The target was protein archease from Bacteria candidate phyla, possibly a single domain of it.

Target sequence: MEYRLLDDTGDLGIEVKGEDFSKLFENLGNSIYDIMLKREDVFISKIERDTLKEDSLEDLLIKFSNMIIYKLECKRFVGKIVKADFKKSKKFFVVDYKIFGERFVPSRHFIKNVFKAATYHNFEMVEDEKYKKVKIYFDL

Starting minibinder sequence: RPPLSDEEHAALVEEVWEALEARFGEEGLEALTRKARRYADGYRAEFEEVLRRLLTEEGQEALMAQ

Co-folded model of the target and the binder:
């Protein structure tokens, strides 16, 4: 999975692609974990799963990104593999996610970057026949 | 037996979660898998074997008795 760092002014941004929206969410989640921590040190013994919905895709992507930050900071959960199933209804954009990982243990896990939040600043999204692409920036 | 790929390992963990959630709940499953990890002494292939045994009632009872 490929992401590109957009950090050239002190803010940290990422560009993530997917062949469809489900893959876009999966790649986004995996990329966030890869940037926040050393994923090689994460053992899969636990699953975190839930459904998120929003009125817009932008809101859903930001909510999803902030959910990952929240799980590390408030639930002491570190993820290794993210899976996602995206659905659109007339009224809502929905993602069902599964994150495979474990409880954060300071002596075992290395945090590379401490994120405060995913923000709407410079958010971009491109959608065409071949791929979906998103740019999201994070407060450190 | 060699350890599973990451994808296969994740699928095994999910299978255990799906099978046992009704009996143990989320908190119970967390405790049980943490105990399984400790029993396997952190070795991935051993943990995977404990997970496979947890898919049986006998394996569940054996781990709980520990």
């Amino acid at each position: 999975m490929e992401y590109r760092l957009l950090d050239d002014t002190g803010d940290l941004g990422i560009e993530v692609k997917g062949e469809d929206f489900s893959k876009l969410f999966e790649n986004l989640g995996n990329s966030i974990y890869d940037i926040m921590l050393k994923r090689e040190d994460v053992f899969i013994s636990k699953i975190e799963r839930d459904t998120l919905k929003e009125d817009s895709l932008e809101d859903l992507l930001i909510k999803f990104s902030n959910m990952i930050i929240y799980k590390l900071e408030c639930k002491r959960f570190v993820g290794k593999i993210v899976k996602a199933d995206f659905k659109k209804s007339k009224k809502f954009f929905v993602v069902d996610y599964k994150i495979f990982g474990e409880r954060f243990v300071p002596s075992r896990h290395f945090i590379k970057n401490v994120f405060k939040a995913a923000t709407y600043h410079n958010f971009e999204m491109v959608e065409d026949e071949k791929y979906k692409k998103v740019k999201i920036y994070f407060d450190l | 037996r060699p350890p599973l790929s990451d994808e296969e390992h994740a699928a095994l963990v999910e299978e255990v979660w799906e099978a046992l959630e009704a009996r143990f709940g989320e908190e119970g499953l967390e405790a049980l898998t943490r105990k399984a990890r400790r029993y396997a002494d952190g070795y991935r292939a051993e943990f995977e074997e404990v997970l496979r045994r947890l898919l049986t009632e006998e394996g569940q009872e054996a781990l709980m008795a520990q």

All structures and binding outcomes described here came from computation, not from measurement.

The first mutant carried R37→E in helix 2 of the binder, where the arginine lay against target F43, formed a salt bridge with target E102 and sat near the like-charged target R108. The predicted effect on binding was strongly unfavorable. The glutamate hydrogen-bonded to target S45, while binder E30 lost its salt bridge to target K46 and binder T33 its hydrogen bond to the target backbone. Placing an acid near target E102 may have shifted the helix. The starting design remained the incumbent, the best design so far.

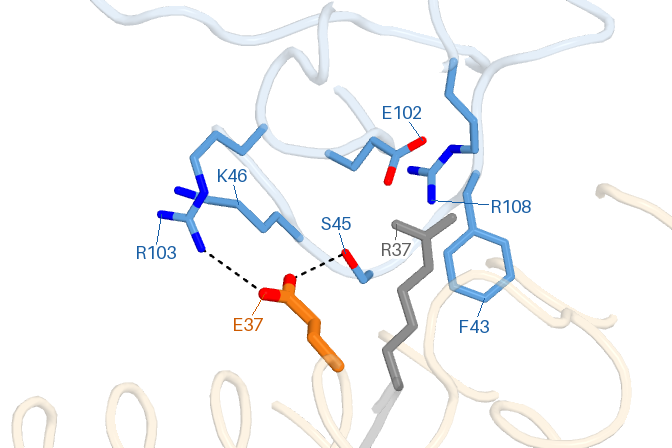
R37→E near target F43, S45, E102 and R108, with the old side chain in gray, the new one in orange and target residues in blue. In every panel, a dashed line is a polar contact in that particular model; the text goes by what most predictions agree on, which may be fewer bonds.

S5→P altered a binder loop residue that had no stable contact with the target. When this replacement was made, predicted binding went up, and the mutant became the incumbent. The proline had no stable contact either, so contacts did not explain the gain. Proline restricts the backbone and may have steadied the approach to helix 1.

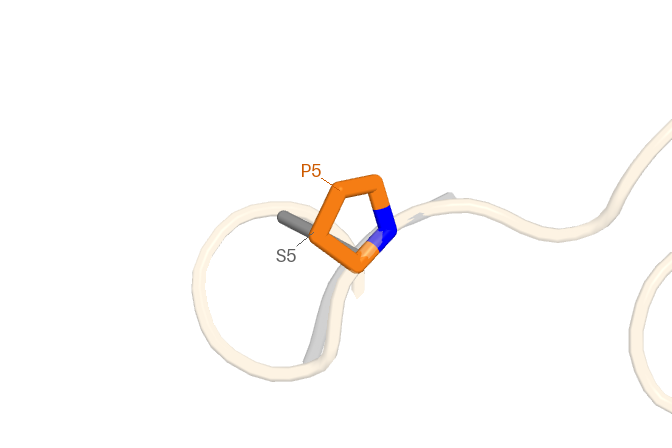
S5→P, with no target residue close enough to draw.

E21→K/F47→Y changed a helix 1 glutamate paired with target R49 and a helix 3 phenylalanine resting on target F43 and S45. Taken together, the replacements appeared to disfavor modelled binding heavily. The lysine had no lasting partner, whereas the tyrosine kept the old ring's contacts. Reversing a charge beside target R49 was a plausible cause, though the added hydroxyl could also have contributed.

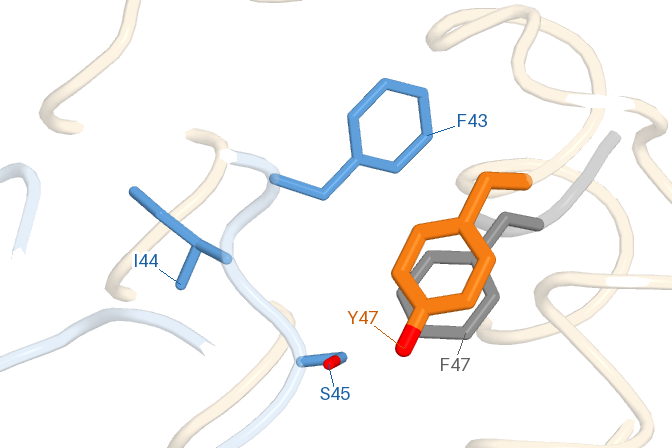
F47→Y beside target F43, I44 and S45.

Next came R44→M/F47→R, both in helix 3. Binder R44 sat near the positive target K80, and binder F47 covered target F43 and S45. The predicted call was much weaker binding. The mutant could not be placed reliably on the target, leaving no new contacts to interpret. A charge may have been a poor substitute for a ring against target F43, but neither replacement was isolated.

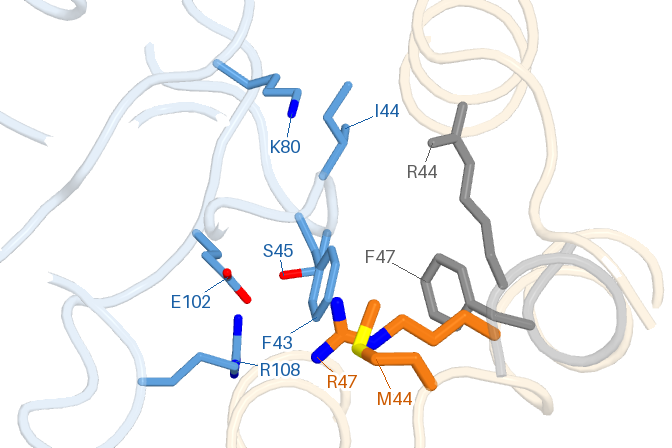
R44→M/F47→R with target residues including F43, S45 and K80.

In E30→D/G42→V, the helix 2 glutamate had been salt-bridged to target K46 and close to the acidic target E48, while the loop glycine had grazed target F43. Predicted binding afterward was about unchanged, and the incumbent stayed. Neither new residue held a contact, and binder R37 lost target F43 and E102, but binder H9 and V13 gained contacts with target F43 and S45, respectively. Either those gains compensated or the lost salt bridges were worth little.

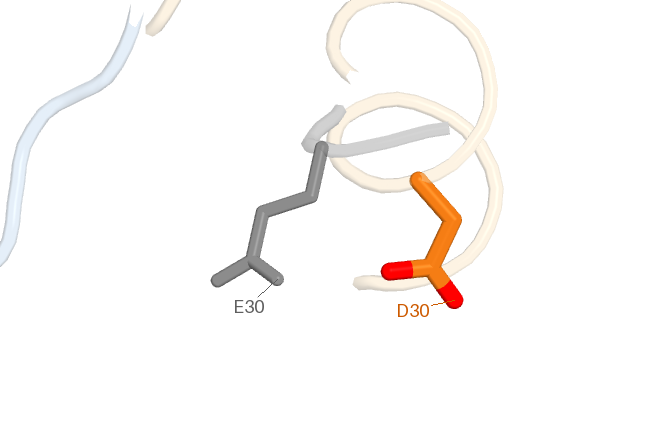
E30→D, with the old binder laid onto the new pose and no target residue near enough to draw.

E21→K/R44→M replaced the binder glutamate that paired with target R49 and the binder arginine near target K80. The computed effect on binding was very unfavorable. The lysine now put a positive charge beside target R49, the methionine found no regular partner, and binder E30 let go of target K46. Any relief from repulsion near target K80 was apparently outweighed, perhaps by the new repulsion.

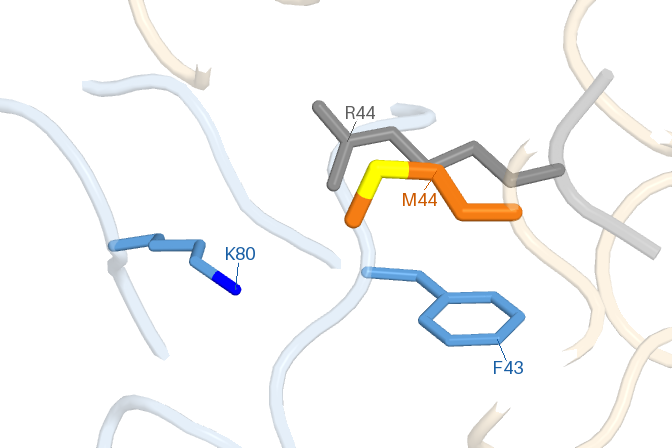
R44→M near target F43 and K80.

E14→K reversed the charge of a helix 1 residue that lay across target I47, K98 and F100 and formed a salt bridge with that lysine. With this replacement made, predicted binding fell steeply. No dependable bound arrangement emerged. The glutamate had probably done two jobs, covering nonpolar surface with its carbons and attracting target K98 with its tip. Lysine could supply the carbons but brought the opposite charge.

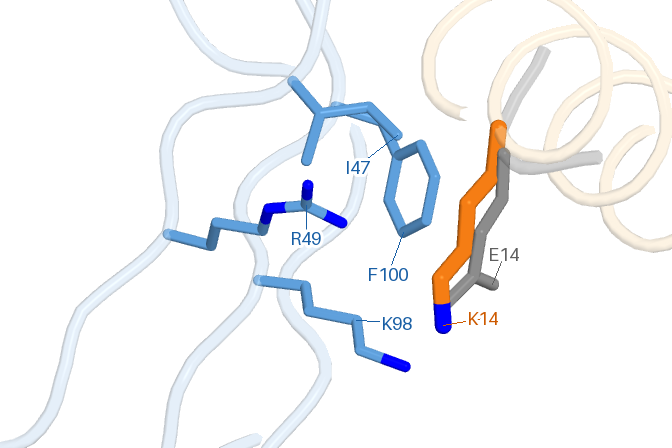
E14→K laid onto the earlier design's pose, with target I47, R49, K98 and F100.

A10→R/F47→M involved a helix 1 alanine nestled against target F100 and the helix 3 ring on target F43 and S45. As a pair, the replacements appeared to be very damaging to predicted binding. The position of the bound mutant was too uncertain to reveal contacts. Arginine may have been too large for the alanine's space, and flexible methionine may have been a poor stand-in for a flat ring.

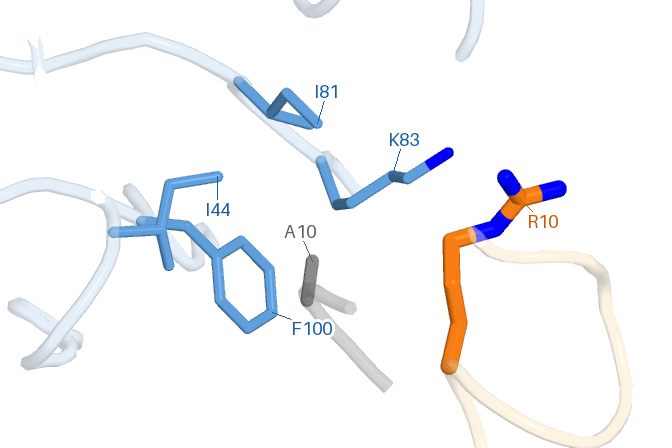
A10→R laid onto the earlier design's pose, with target I44, I81, K83 and F100.

The next mutant, E30→D/F47→Y, shortened the acid paired with target K46 and added a hydroxyl to the ring on target F43 and S45. The prediction called for reduced binding. Aspartate kept the salt bridge and tyrosine kept both neighbors, so the contacts offered little explanation. Because E30→D had been part of a neutral mutant, suspicion fell on the tyrosine, whose hydroxyl can be costly to remove from water.

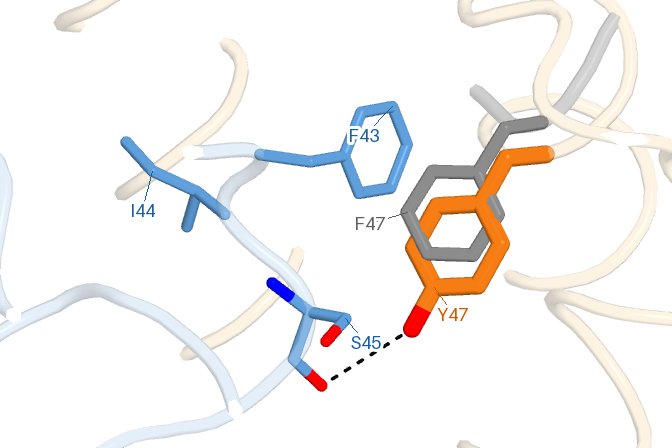
F47→Y shown with target F43, I44 and S45.

P5→S/E57→P restored the loop serine and put a proline in helix 4, at two binder positions without lasting target contacts. Modelled binding after the change was reduced. Neither new residue engaged the target. Undoing the earlier gain at position 5 could have accounted for the loss, and proline, lacking a backbone hydrogen to donate, may also have disturbed helix 4.

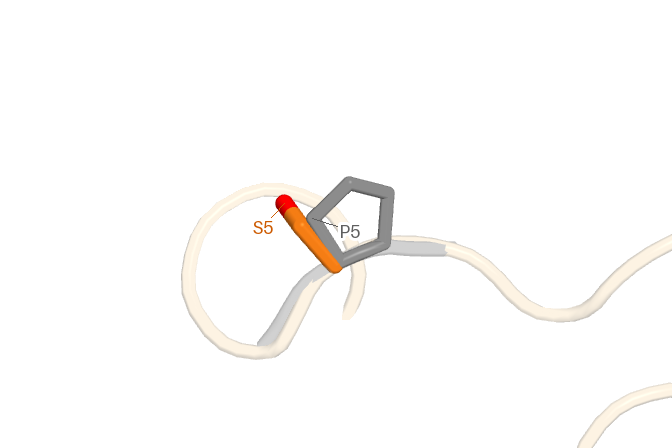
P5→S, with no target residue within drawing range.

E7→M/E21→D changed two helix 1 glutamates, salt-bridged to target K83 and R49, respectively. The predicted effect on binding was unfavorable. Methionine settled against target I81, the shorter aspartate only just reached target R49, and binder E30 lost target K46. The new nonpolar contact seemed not to repay what was given up, although the cost could not be assigned to either replacement.

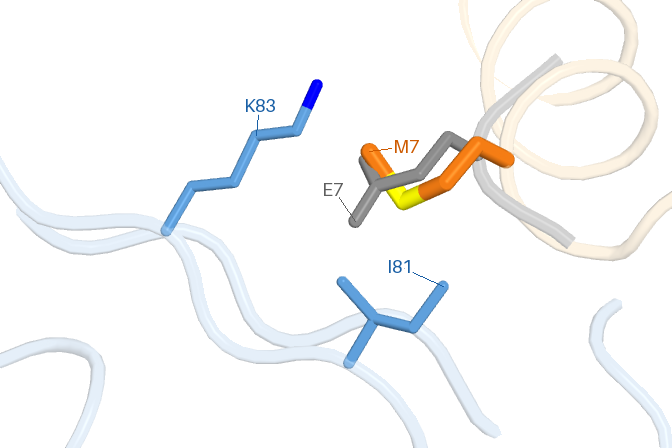
E7→M beside target I81 and K83.

E21→D/L29→Q combined the same shortening of target R49's partner with a change to a helix 2 leucine that had no regular target contact. When both were made, predicted binding rose, and this mutant became the incumbent. The aspartate only brushed target R49 and the glutamine stayed off the target. Elsewhere, binder A40 and R44 closed onto target F43 and binder V13 onto target S45, while binder E30 left target K46. A small resettling may have traded salt bridges for better packing. The result also suggested that E7→M had been the liability in the preceding mutant.

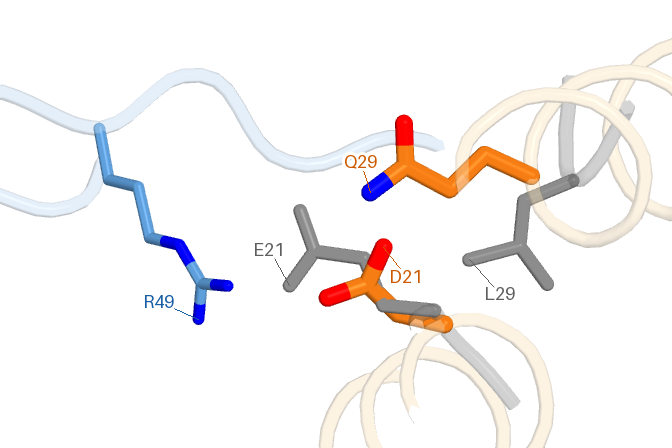
E21→D/L29→Q with target R49.

E7→K/W17→F altered the helix 1 glutamate paired with target K83 and the tryptophan lying over target K46 and I47. Together, they appeared to disfavor computed binding strongly. The lysine merely skimmed target I81, while phenylalanine kept the tryptophan's neighbors. Binder E18 lost its salt bridge to target R49, and the recent gains at binder V13 and A40 disappeared. Both the reversed charge and the smaller ring could have loosened the fit.

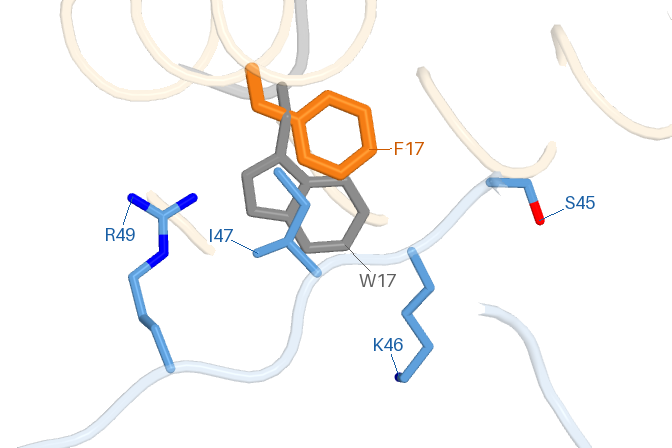
W17→F among target S45, K46, I47 and R49.

A36→R/A40→S replaced two helix 2 alanines, the first in light contact with target F43 and S45 and the second set against target F43. The predicted call was a large loss of binding. Arginine pressed onto target F43 and S45 and paired with target E102, but also approached the positive target R108. Serine held no contact, and binder D6 lost its salt bridge to target K80. The added contacts may have mattered less than a close fit of small nonpolar residues.

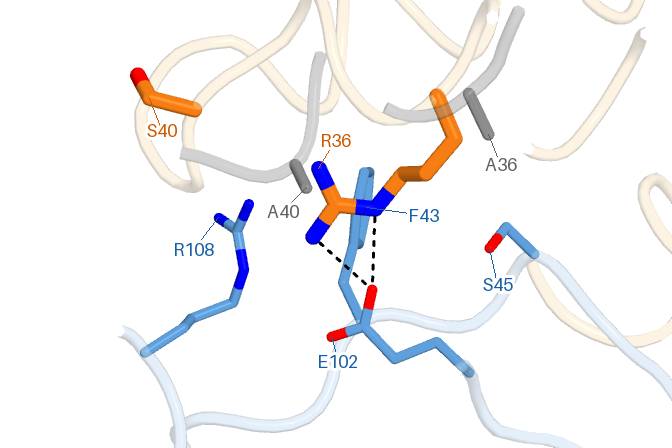
A36→R/A40→S near target F43, S45, E102 and R108.

R44→F replaced the helix 3 arginine that now leaned on target F43 while remaining near target K80. Predicted binding afterward was greatly reduced. Phenylalanine still met target F43, the like-charge pairing was gone, and binder D41 gained a salt bridge to target R108, so the contacts did not explain the loss. Arginine may have helped the binder's own fold or better suited a partly exposed site.

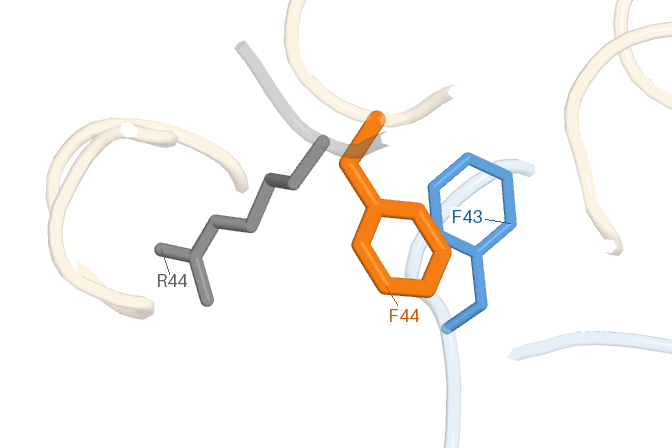
R44→F beside target F43.

In D21→F/F47→Q, the helix 1 aspartate had been at the fringe of target R49 and the helix 3 ring had rested on target F43 and S45. The modelled effect on binding was highly unfavorable. The binder sat differently, with its new F21 unengaged and its Q47 touching target F43 while hydrogen-bonding to target K80 and the backbone of target E40. Losing the ring at position 47 may have removed an anchor for the original orientation, though position 21 could have shared the blame.

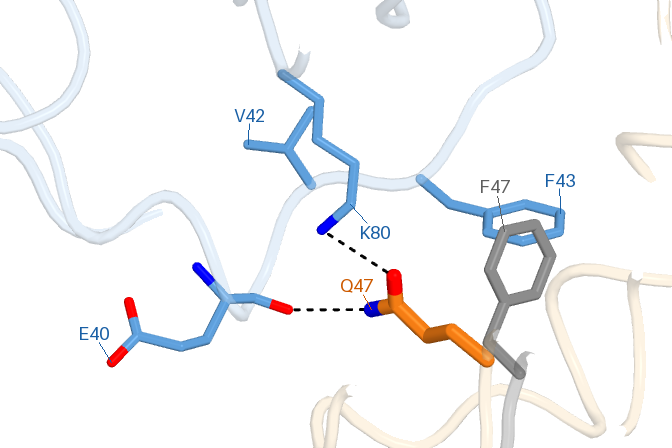
F47→Q, with the old binder laid onto the new pose, near target E40, V42, F43 and K80.

W17→F/A40→S shrank the helix 1 ring over target K46 and I47 and added a hydroxyl to the helix 2 alanine against target F43. In combination, they appeared to weaken predicted binding severely. Phenylalanine met target I47 and R49 but not K46, and serine made only glancing contact with target F43 and R108. Binder H9 and Y39 reached target F43, apparently without making up for the looser fit. Each replacement had now featured in two poorly rated mutants, but never alone.

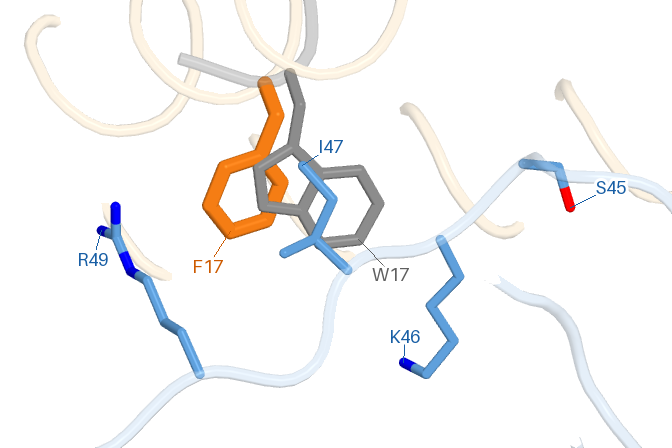
W17→F shown against target S45, K46, I47 and R49.

Then came A36→F, at the helix 2 alanine that lightly touched target F43 and S45. The computed verdict was much poorer binding. The new ring lay on target S45, while binder A40, R44 and F47 all lost their packing against target F43. Its bulk probably wedged that cluster away. As with the earlier arginine, a large side chain seemed ill suited to this position.

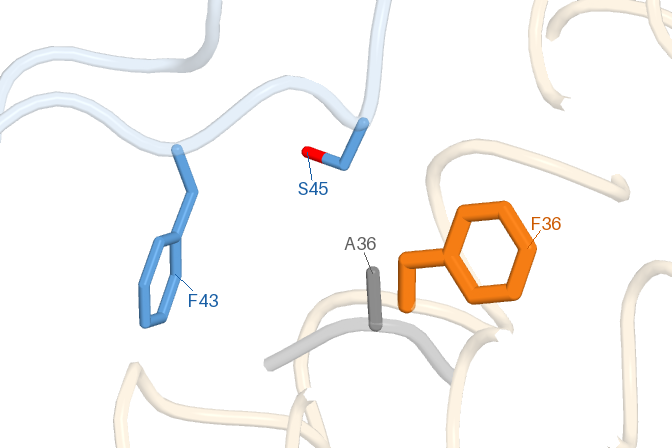
A36→F next to target F43 and S45.

E18→D/K35→L shortened a helix 1 acid salt-bridged to target R49 and replaced a helix 2 lysine with no persistent target contact. Predicted binding after these replacements was improved, and the mutant became the incumbent. Aspartate kept the salt bridge and leucine stayed off the target, so the contacts left the gain unexplained. A shorter acid may have given up less freedom on pairing, or leucine may have stabilized its helix.

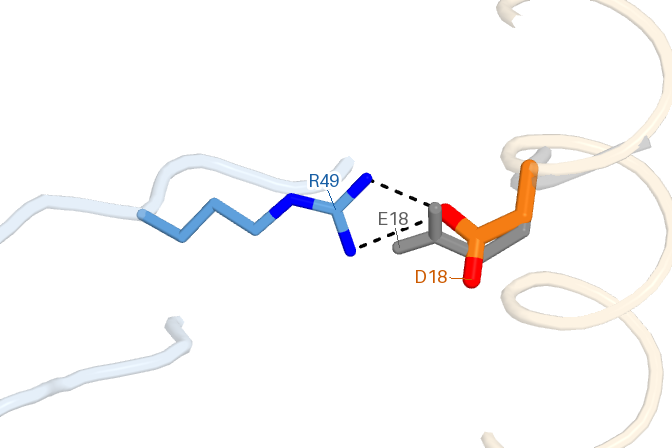
E18→D beside target R49.

That mutant was the best design overall. It carried S5→P/E18→D/E21→D/L29→Q/K35→L, its interface was modelled with confidence, and it was predicted to bind far better than the starting design.

Final sequence: RPPLPDEEHAALVEEVWDALDARFGEEGQEALTRLARRYADGYRAEFEEVLRRLLTEEGQEALMAQ

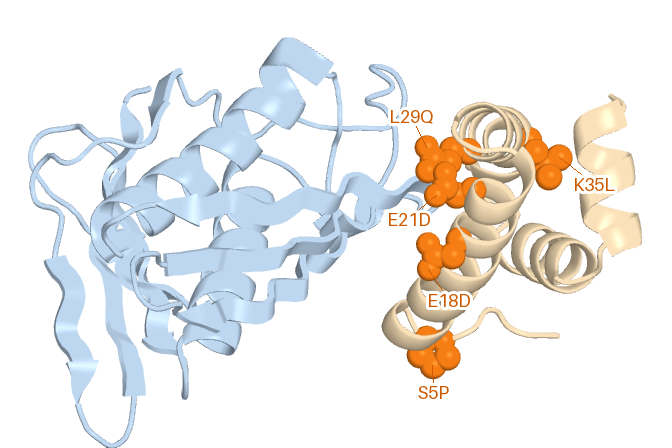
The whole final complex, with the target in pale blue, the binder in pale orange and side chains that differ from the start as orange spheres.

The predictions favored a binder whose helix 1 laid nonpolar surface across the target's strands and an adjoining loop. Binder A10 met target F100, binder V13 met target I44, S45 and I47, and the large ring of binder W17 covered target K46 and I47, while binder H9 hydrogen-bonded to the backbone of target I44. Acids matched the surrounding positive charges: binder D6 with target K80, binder E7 with target K83, binder E14 with target R49 and K98, and binder D18 with target R49.

A second patch centered on target F43. There the predictions favored keeping small alanines at binder positions 36 and 40, arginine at 44 and phenylalanine at 47, although positions 40 and 47 were only ever changed alongside others. Every predicted gain preserved both patches and included a replacement away from the interface, with proline at binder position 5 the only one shown to help by itself.

The predictions argued against lysine in place of the helix 1 acids, most clearly at binder position 14, and against an acid at 37 or bulk at 36. On the weaker evidence of paired replacements, they also argued against arginine at 10 and a smaller ring at 17. A new salt bridge or hydrogen bond was no guarantee of better predicted binding, and keeping the close fit around target F43, I47 and F100 appeared to matter more.